Fitting a minibinder to a Parcubacteria four-helix bundle

The target is a four-helix bundle protein from the Parcubacteria group, or possibly one domain of it. Its site is a largely helical surface that mixes aromatic and aliphatic side chains with charged ones. The binder is a helical miniprotein of 81 residues.

Target sequence: MFRFEELDIWRLSVDYGKGCYAIASEFPKHELFALGSQLRRASLSISNNIAEGSVGSSANFKKYINTAIGSVLETVNILNFAYEIGYINLDIKKEKYNQAELLIKKMRSFANSLD

Starting binder: MTEKEKELEEAMDELYEVLDEIEEEELEDEEISAARKENAKDILEELSNFAKAVEKAPDPEYGIDFVLAVIEAEKEILKKQ

Here is the predicted structure of the unmutated complex.
């Protein structure tokens, strides 16, 4: 059993993570185990926390959702830096920021509904 | 166990084998080797946690496809030095 809102944040988390993971793969080779590694890990962590939280109590799920929001913010920070040093263009930065903002908004709304 | 879940289990086993090979190979540059190992362990931990939880997630096959793609990409990354 799952709610529409739960399915929505799950799919958006996976889609957002896929996009961020793909961007990390385009960073220069010397970033493979530095900035690229950080972005790849954060990208996986978002959907991972939604999946792990979905099998527990509502209180536990809220905790995992808050952790997932933290991972989304981590990807935003990394992408902002990547833009500043020239690894991604402004269109990509804006696109991912808008996706992250929507995802966080939905995550917060769903977490609040679990009370 | 679905076909996708079986495929994921096999892919995780293969990734663990690649990691074991890397730990056995490296003896020369400890600083670079440690960074590479730390990165591999961090990613593997995230993948392992995801693989355990994804079967109970909403729309499990959606997540399994992502993890399978990541595992394949990480194997290629581990080949690069």
């Amino acid at each position: 059993m799952f709610r529409f809102e739960e399915l929505d944040i799950w799919r958006l988390s996976v889609d957002y993570g896929k996009g961020c993971y793909a961007i990390a793969s385009e960073f220069p080779k010397h970033e493979l185990f530095a900035l690229g590694s950080q972005l790849r890990r954060a990208s996986l962590s978002i959907s991972n926390n939604i999946a792990e939280g979905s099998v527990g109590s509502s209180a536990n799920f809220k905790k995992y959702i808050n952790t997932a929001i933290g991972s989304v913010l981590e990807t935003v920070n990394i992408l902002n830096f990547a833009y500043e040093i020239g690894y991604i263009n402004l269109d990509i930065k804006k696109e991912k920021y808008n996706q992250a903002e929507l995802l966080i908004k939905k995550m917060r709304s769903f977490a609040n509904s679990l009370d | 166990m679905t076909e996708k879940e079986k495929e994921l289990e096999e892919a995780m086993d293969e990734l663990y084998e690649v990691l074991d090979e890397i730990e056995e190979e490296e003896l020369e540059d400890e600083e670079i080797s440690a960074a590479r190992k730390e990165n591999a362990k961090d990613i593997l931990e995230e993948l392992s946690n995801f693989a355990k939880a994804v079967e109970k997630a909403p729309d499990p096959e959606y997540g399994i496809d992502f993890v399978l793609a990541v595992i394949e990409a990480e194997k290629e990354i581990l080949k690069k030095q």

Every structure and every effect on binding described here is predicted by computation, not measured. Each step mutates the running best, initially the starting binder, and is compared with it.

Step 1 is Asn39→Ile + Ile43→Phe + Phe66→Leu. Binder Asn39 touches target Phe33 and hydrogen-bonds to Ser37, Ile43 lies against target Arg40, Arg41 and Leu44, and Phe66 covers target Val14, Gly17, Lys18 and Leu44. The variant is predicted to bind much more weakly and is dropped. Ile39 cannot form the hydrogen bond, Phe43 loses target Arg40, and the smaller Leu66 reaches only target Val14 and Lys18. Any of these losses could contribute.

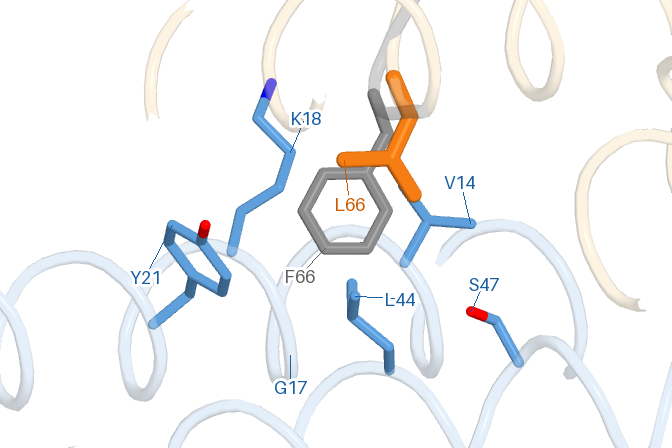
Phe66→Leu near target Val14, Gly17, Lys18 and Leu44, with the old side chain gray, the new one orange and target residues blue. Each close-up shows one of several predicted models, with close polar atoms joined by dashes; a bond that most other predictions lack is treated as absent in the text.

Step 2, Pro58→Arg, replaces a loop proline that nestles among target Phe2, Glu6, Leu7 and Trp10, with a backbone hydrogen bond to Trp10. The modelled interaction gets weaker, so proline stays. Arginine retains only target Phe2. A long, flexible side chain probably cannot replace a compact ring that both fills this niche and stiffens the loop.

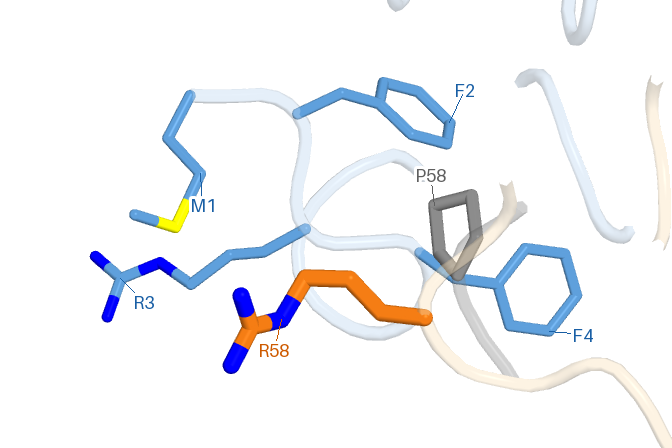
Pro58→Arg near target Phe2 and Arg3, with the old binder laid onto the new pose.

Step 3 combines Phe50→Gln + Asp59→Glu + Glu74→Asn. Binder Phe50 contacts target Trp10, Ser47 and Asn48. Asp59 has a backbone hydrogen bond to target Trp10 and a salt bridge to Arg11, while Glu74 hydrogen-bonds to target Tyr21 and pairs with Arg40. The combination scores below the running best and is set aside. Glu59 preserves its bonds, but Gln50 touches only target Asn48, and the short, neutral Asn74 loses both of its polar links. The latter two mutations are the likelier causes.

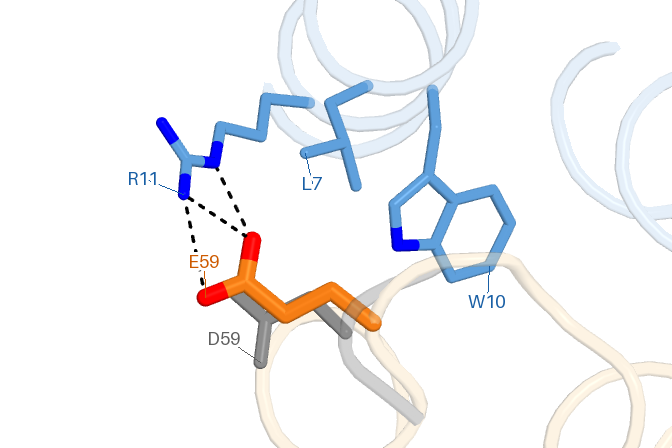
Asp59→Glu beside target Leu7, Trp10 and Arg11.

In step 4, Lys80→Asn alters a residue near the binder's C-terminus with no persistent target contact. The mutation is predicted to be neutral and is not kept. Asparagine finds no partner either, which may explain the indifference.

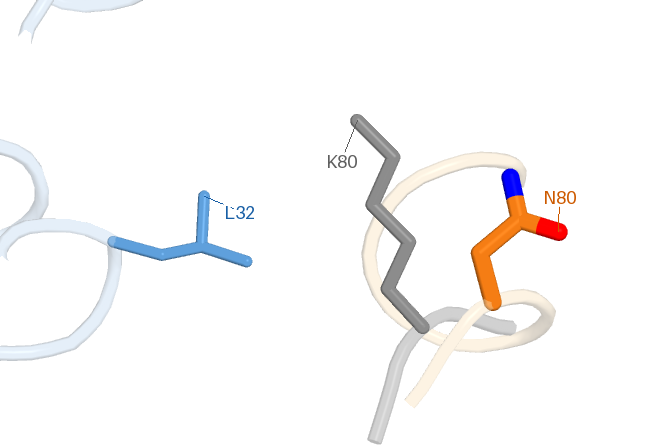
Lys80→Asn near target Leu32.

Step 5 is Ile43→Leu, at the helix 2 position facing target Arg40, Arg41 and Leu44. This variant is predicted to bind more tightly and becomes the running best. Leucine itself touches only target Arg40, while binder Asn39 trades its hydrogen bond to target Ser37 for one to the Phe33 backbone. Leucine suits a helix better than β-branched isoleucine and may let this segment settle more comfortably.

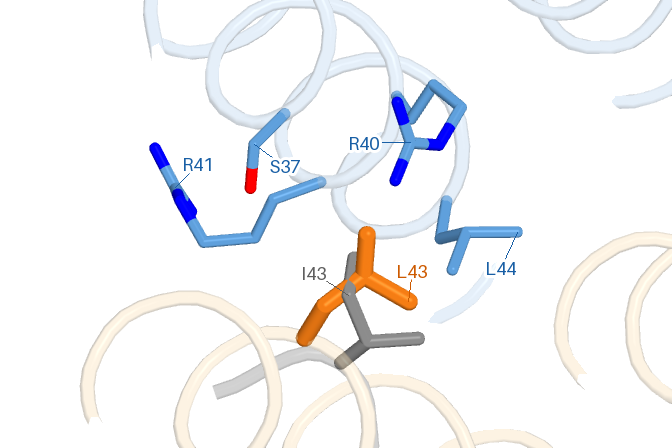
Ile43→Leu among target Ser37, Arg40, Arg41 and Leu44.

Step 6 brings Glu26→Asp + Ser33→Asp + Gly63→Leu. Binder Glu26 and Ser33 make no lasting contact with the target, and Gly63, in helix 3, just grazes target Trp10 and Val14. By the model, the variant is far less likely to bind, and it is discarded. It has no reliable placement on the target, so contacts cannot show which mutation is responsible.

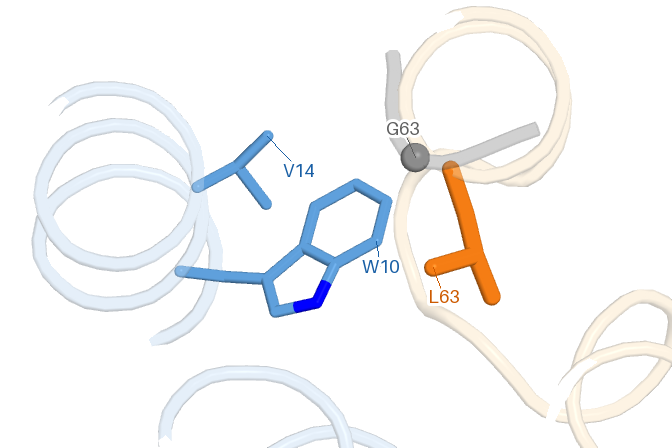
Gly63→Leu near target Trp10 and Val14.

Step 7, Ile77→Val, shortens a helix 3 side chain that rests against target Leu32, Phe33 and Arg40. Predicted binding weakens, and isoleucine is retained. Valine reaches only target Leu32, and binder Ala73 loses touch with target Tyr21. The missing methyl group apparently helps to span this patch.

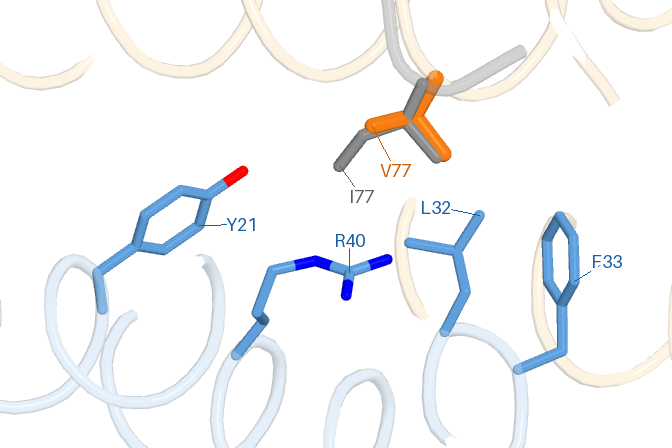
Ile77→Val near target Tyr21, Leu32, Phe33 and Arg40.

Step 8 is Asn39→Met + Glu46→Phe + Glu74→Phe. Binder Asn39 bonds to the target's Phe33 backbone, Glu46 to target Arg41 and Asn48, and Glu74 to target Tyr21 and Arg40. The set is predicted to be strongly deleterious and goes no further. No dependable complex emerges. Nonpolar side chains cannot replace these hydrogen bonds and salt bridges, a plausible explanation, although the individual costs are unknown.

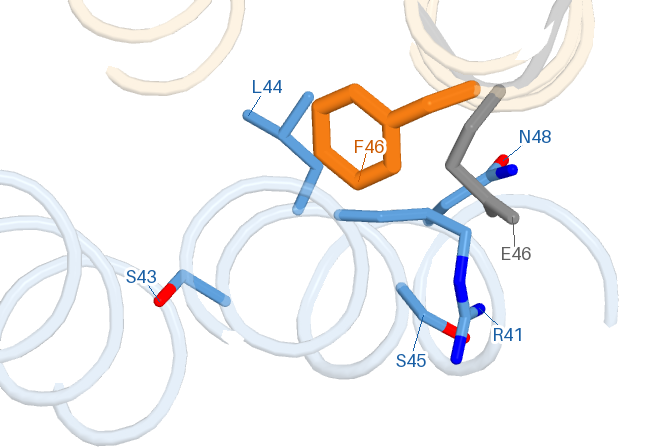
Glu46→Phe near target Arg41, Ser45 and Asn48, with the variant laid onto the earlier design's pose.

Step 9 tests Gly63→Leu alone, where the glycine skims target Trp10 and Val14. The variant scores far below the running best and is dropped. Again its position on the target is uncertain. In this version of the binder, the added bulk may be hard to accommodate, and it could suffice to explain step 6.

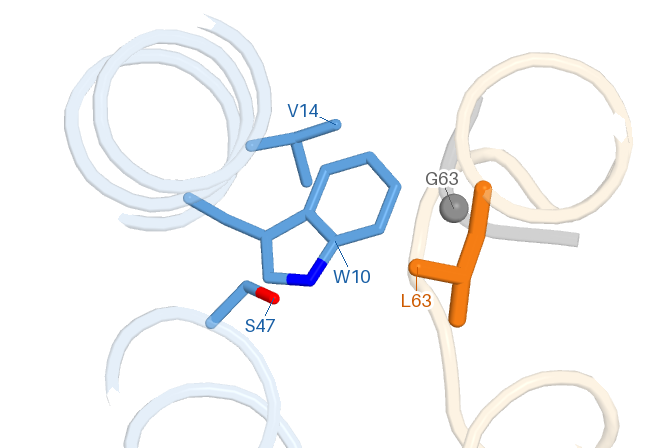
Gly63→Leu near target Trp10, Val14 and Ser47.

Step 10, Asn39→Gln, lengthens the amide that hydrogen-bonds to the backbone of target Phe33. The modelled interaction becomes weaker, so asparagine stays. Glutamine still touches that residue but loses the bond, and binder Arg36, Leu43 and Glu46 each give up a contact. The extra methylene probably carries the amide out of register.

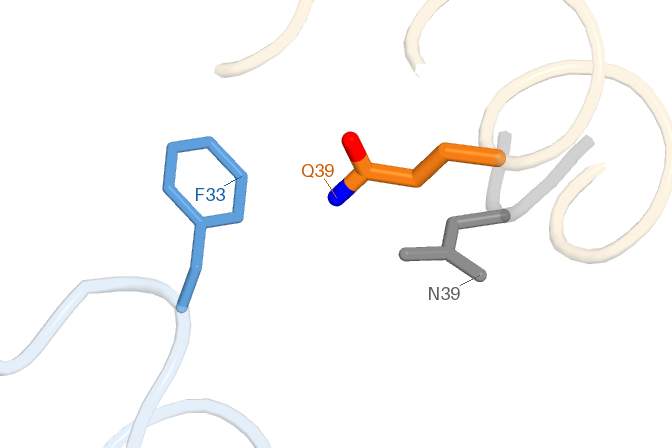
Asn39→Gln beside target Phe33, with the old binder laid onto the new pose.

Step 11 joins Glu26→Asp + Ser48→Lys + Leu68→Lys, at binder positions that do not regularly touch the target. The result is predicted to bind much more tightly and becomes the running best. Asp26 now meets target Phe33, while neither lysine makes a lasting contact. Helix 2 also rearranges its contacts: binder Glu46 gains a backbone hydrogen bond to target Asn48 and Lys56 reaches target Ala51, but Phe50 leaves target Trp10, Ser47 and Asn48. The lysines may act through the binder's own fold or charge, but the contacts neither explain so large a gain nor single out a mutation.

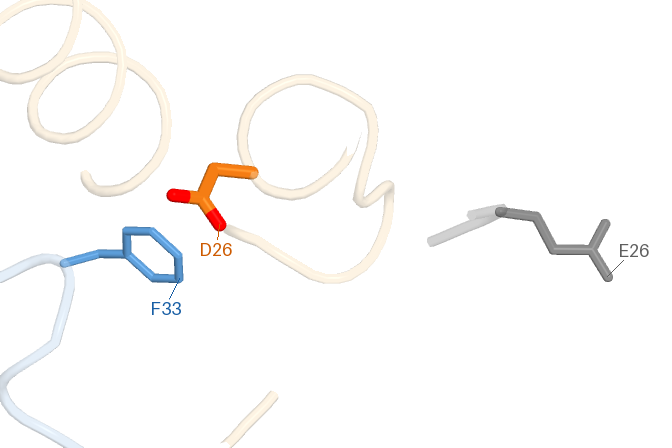
Glu26→Asp beside target Phe33, with the old binder laid onto the new pose.

In step 12, Leu43→Trp replaces the leucine now lying against target Arg40 and Arg41. The variant is far less likely to bind, by the model, and leucine stays. Tryptophan adds contacts with target Tyr21 and Leu44, yet binder Asn39 loses its links to target Phe33 and Ser37. The large ring probably props the helix away from those partners, so that more contact at one position costs fit nearby.

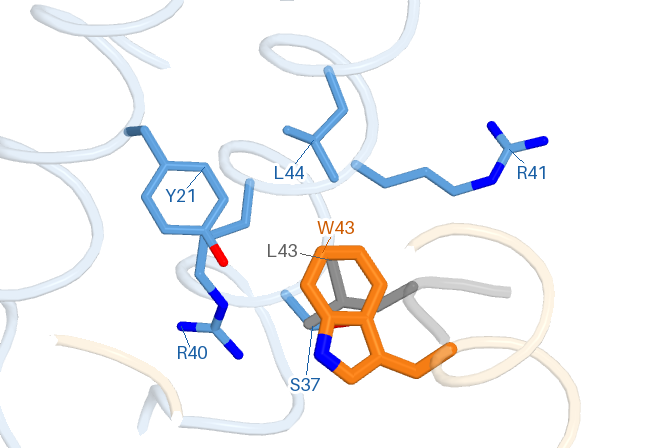
Leu43→Trp among target Tyr21, Ser37, Arg40, Arg41 and Leu44.

Step 13 is Ala34→Glu + Gly63→Leu + Ile71→Val. Binder Ala34 and Ile71 have no regular target partners, and Gly63 only brushes target Val14. The variant scores above the running best and replaces it. Leu63 now sits against target Trp10 and Val14, and binder Lys56 gains contact with target Glu52 and a backbone hydrogen bond to Ser54. Glu34 and Val71 remain off the interface. Leucine suits this nonpolar patch chemically, but step 9 shows that its effect depends on context. The accompanying mutations, or those of step 11, may make room for it.

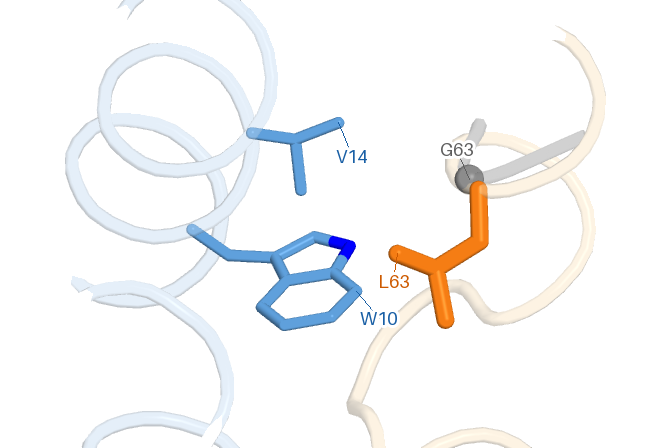
Gly63→Leu against target Trp10 and Val14.

Step 14 applies Ala40→Leu + Asp65→Glu + Ile77→Tyr. Binder Ala40 touches target Phe33, Asp65 lightly meets target Lys18, and Ile77 contacts target Leu32 and Arg40. The set is predicted to be deleterious and is not adopted. Leu40 and Glu65 keep the same partners, and Tyr77 adds hydrogen bonds to the backbone of target Ala24 and Ser25. Farther away, binder Lys56 and Pro58 lose target Ser54, though Pro58 gains target Leu7. Larger side chains may shift the whole binder, but the cause is not isolated.

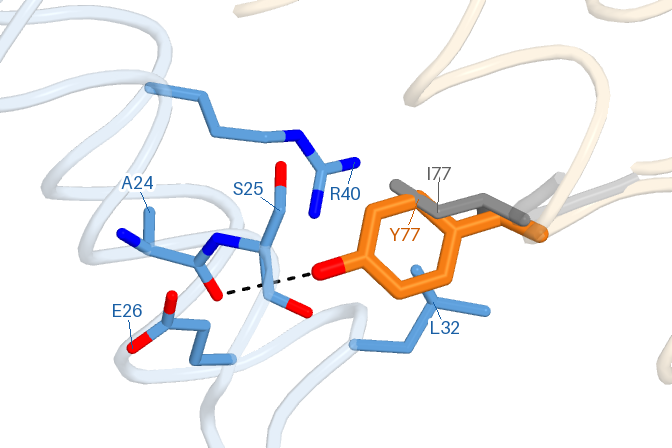
Ile77→Tyr near target Ala24, Ser25, Leu32 and Arg40.

Step 15, Pro58→Asn, returns to the loop proline, now against target Phe2, Glu6, Trp10 and Ser54. The variant is predicted to bind more weakly and is dropped. Asn58 makes only a backbone hydrogen bond to target Glu5, and binder Lys56 loses target Ala51, Glu52 and Ser54. As with arginine, the loop seems to slip without the proline ring.

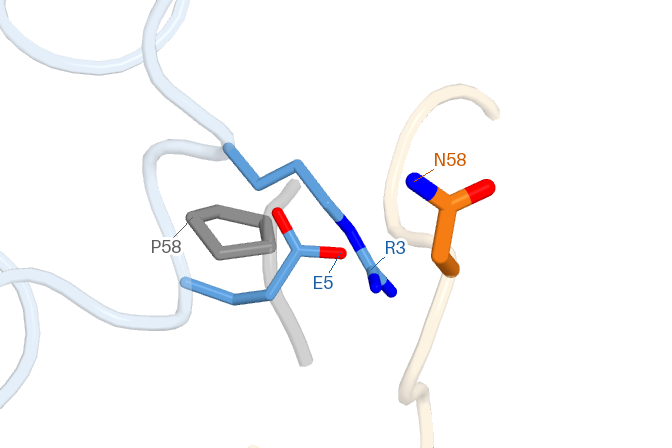
Pro58→Asn near target Arg3 and Glu5, with the old binder laid onto the new pose.

Step 16, Arg36→Asp, reverses the charge of a helix 2 residue that touches target Phe33 and hydrogen-bonds to the His30 backbone. The modelled interaction is essentially unchanged, and the running best stands. Aspartate keeps the contact with target Phe33 but not the hydrogen bond, suggesting that this bond contributes little.

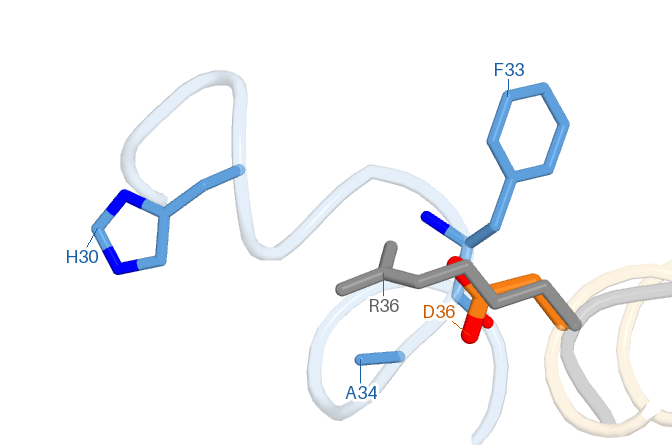
Arg36→Asp near target His30, Phe33 and Ala34.

The best design overall comes from step 13 and carries Glu26→Asp + Ala34→Glu + Ile43→Leu + Ser48→Lys + Gly63→Leu + Leu68→Lys + Ile71→Val. It scores far above the starting binder, with a confidently predicted interface.

Final binder: MTEKEKELEEAMDELYEVLDEIEEEDLEDEEISEARKENAKDLLEELKNFAKAVEKAPDPEYLIDFVKAVVEAEKEILKKQ

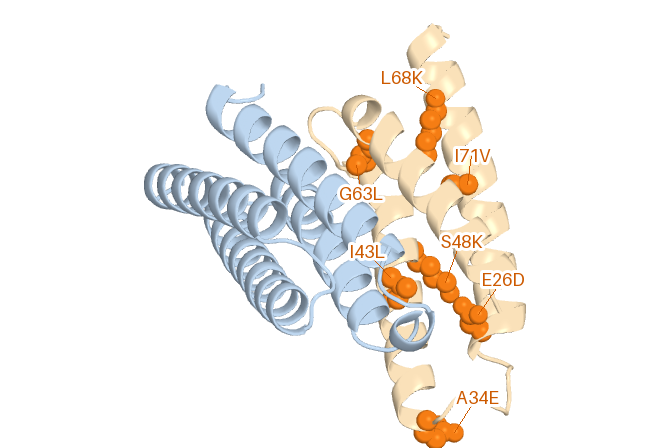
The final complex, with the target pale blue, the binder pale orange and side chains that differ from the start as orange spheres.

The predictions favor a binder that covers the target's nonpolar patches with closely sized side chains. Binder Pro58 suits the niche by target Phe2 and Trp10, and Ile77 suits the patch by target Leu32. Beside target Arg40 and Arg41, leucine is preferred at binder position 43. Binder Phe66 spans the surface from target Val14 to Leu44, though it is never tested alone. Leu63 fits against target Trp10 and Val14 only in the later design, which also carries changes away from the interface.

Among polar contacts, the predictions favor the short amide of binder Asn39 at the target's Phe33 backbone. They are also consistent with keeping acids at binder positions 46, 59 and 74, opposite target Arg41, Arg11 and Arg40, although that evidence comes from contacts and combined mutations. Binder positions 36 and 80 tolerate the substitutions tried. The changes to avoid, by the model, are aromatic bulk at 43, arginine or asparagine at 58, a shorter side chain at 77, a longer one at 39, and wholesale replacement of the polar contacts with nonpolar ones.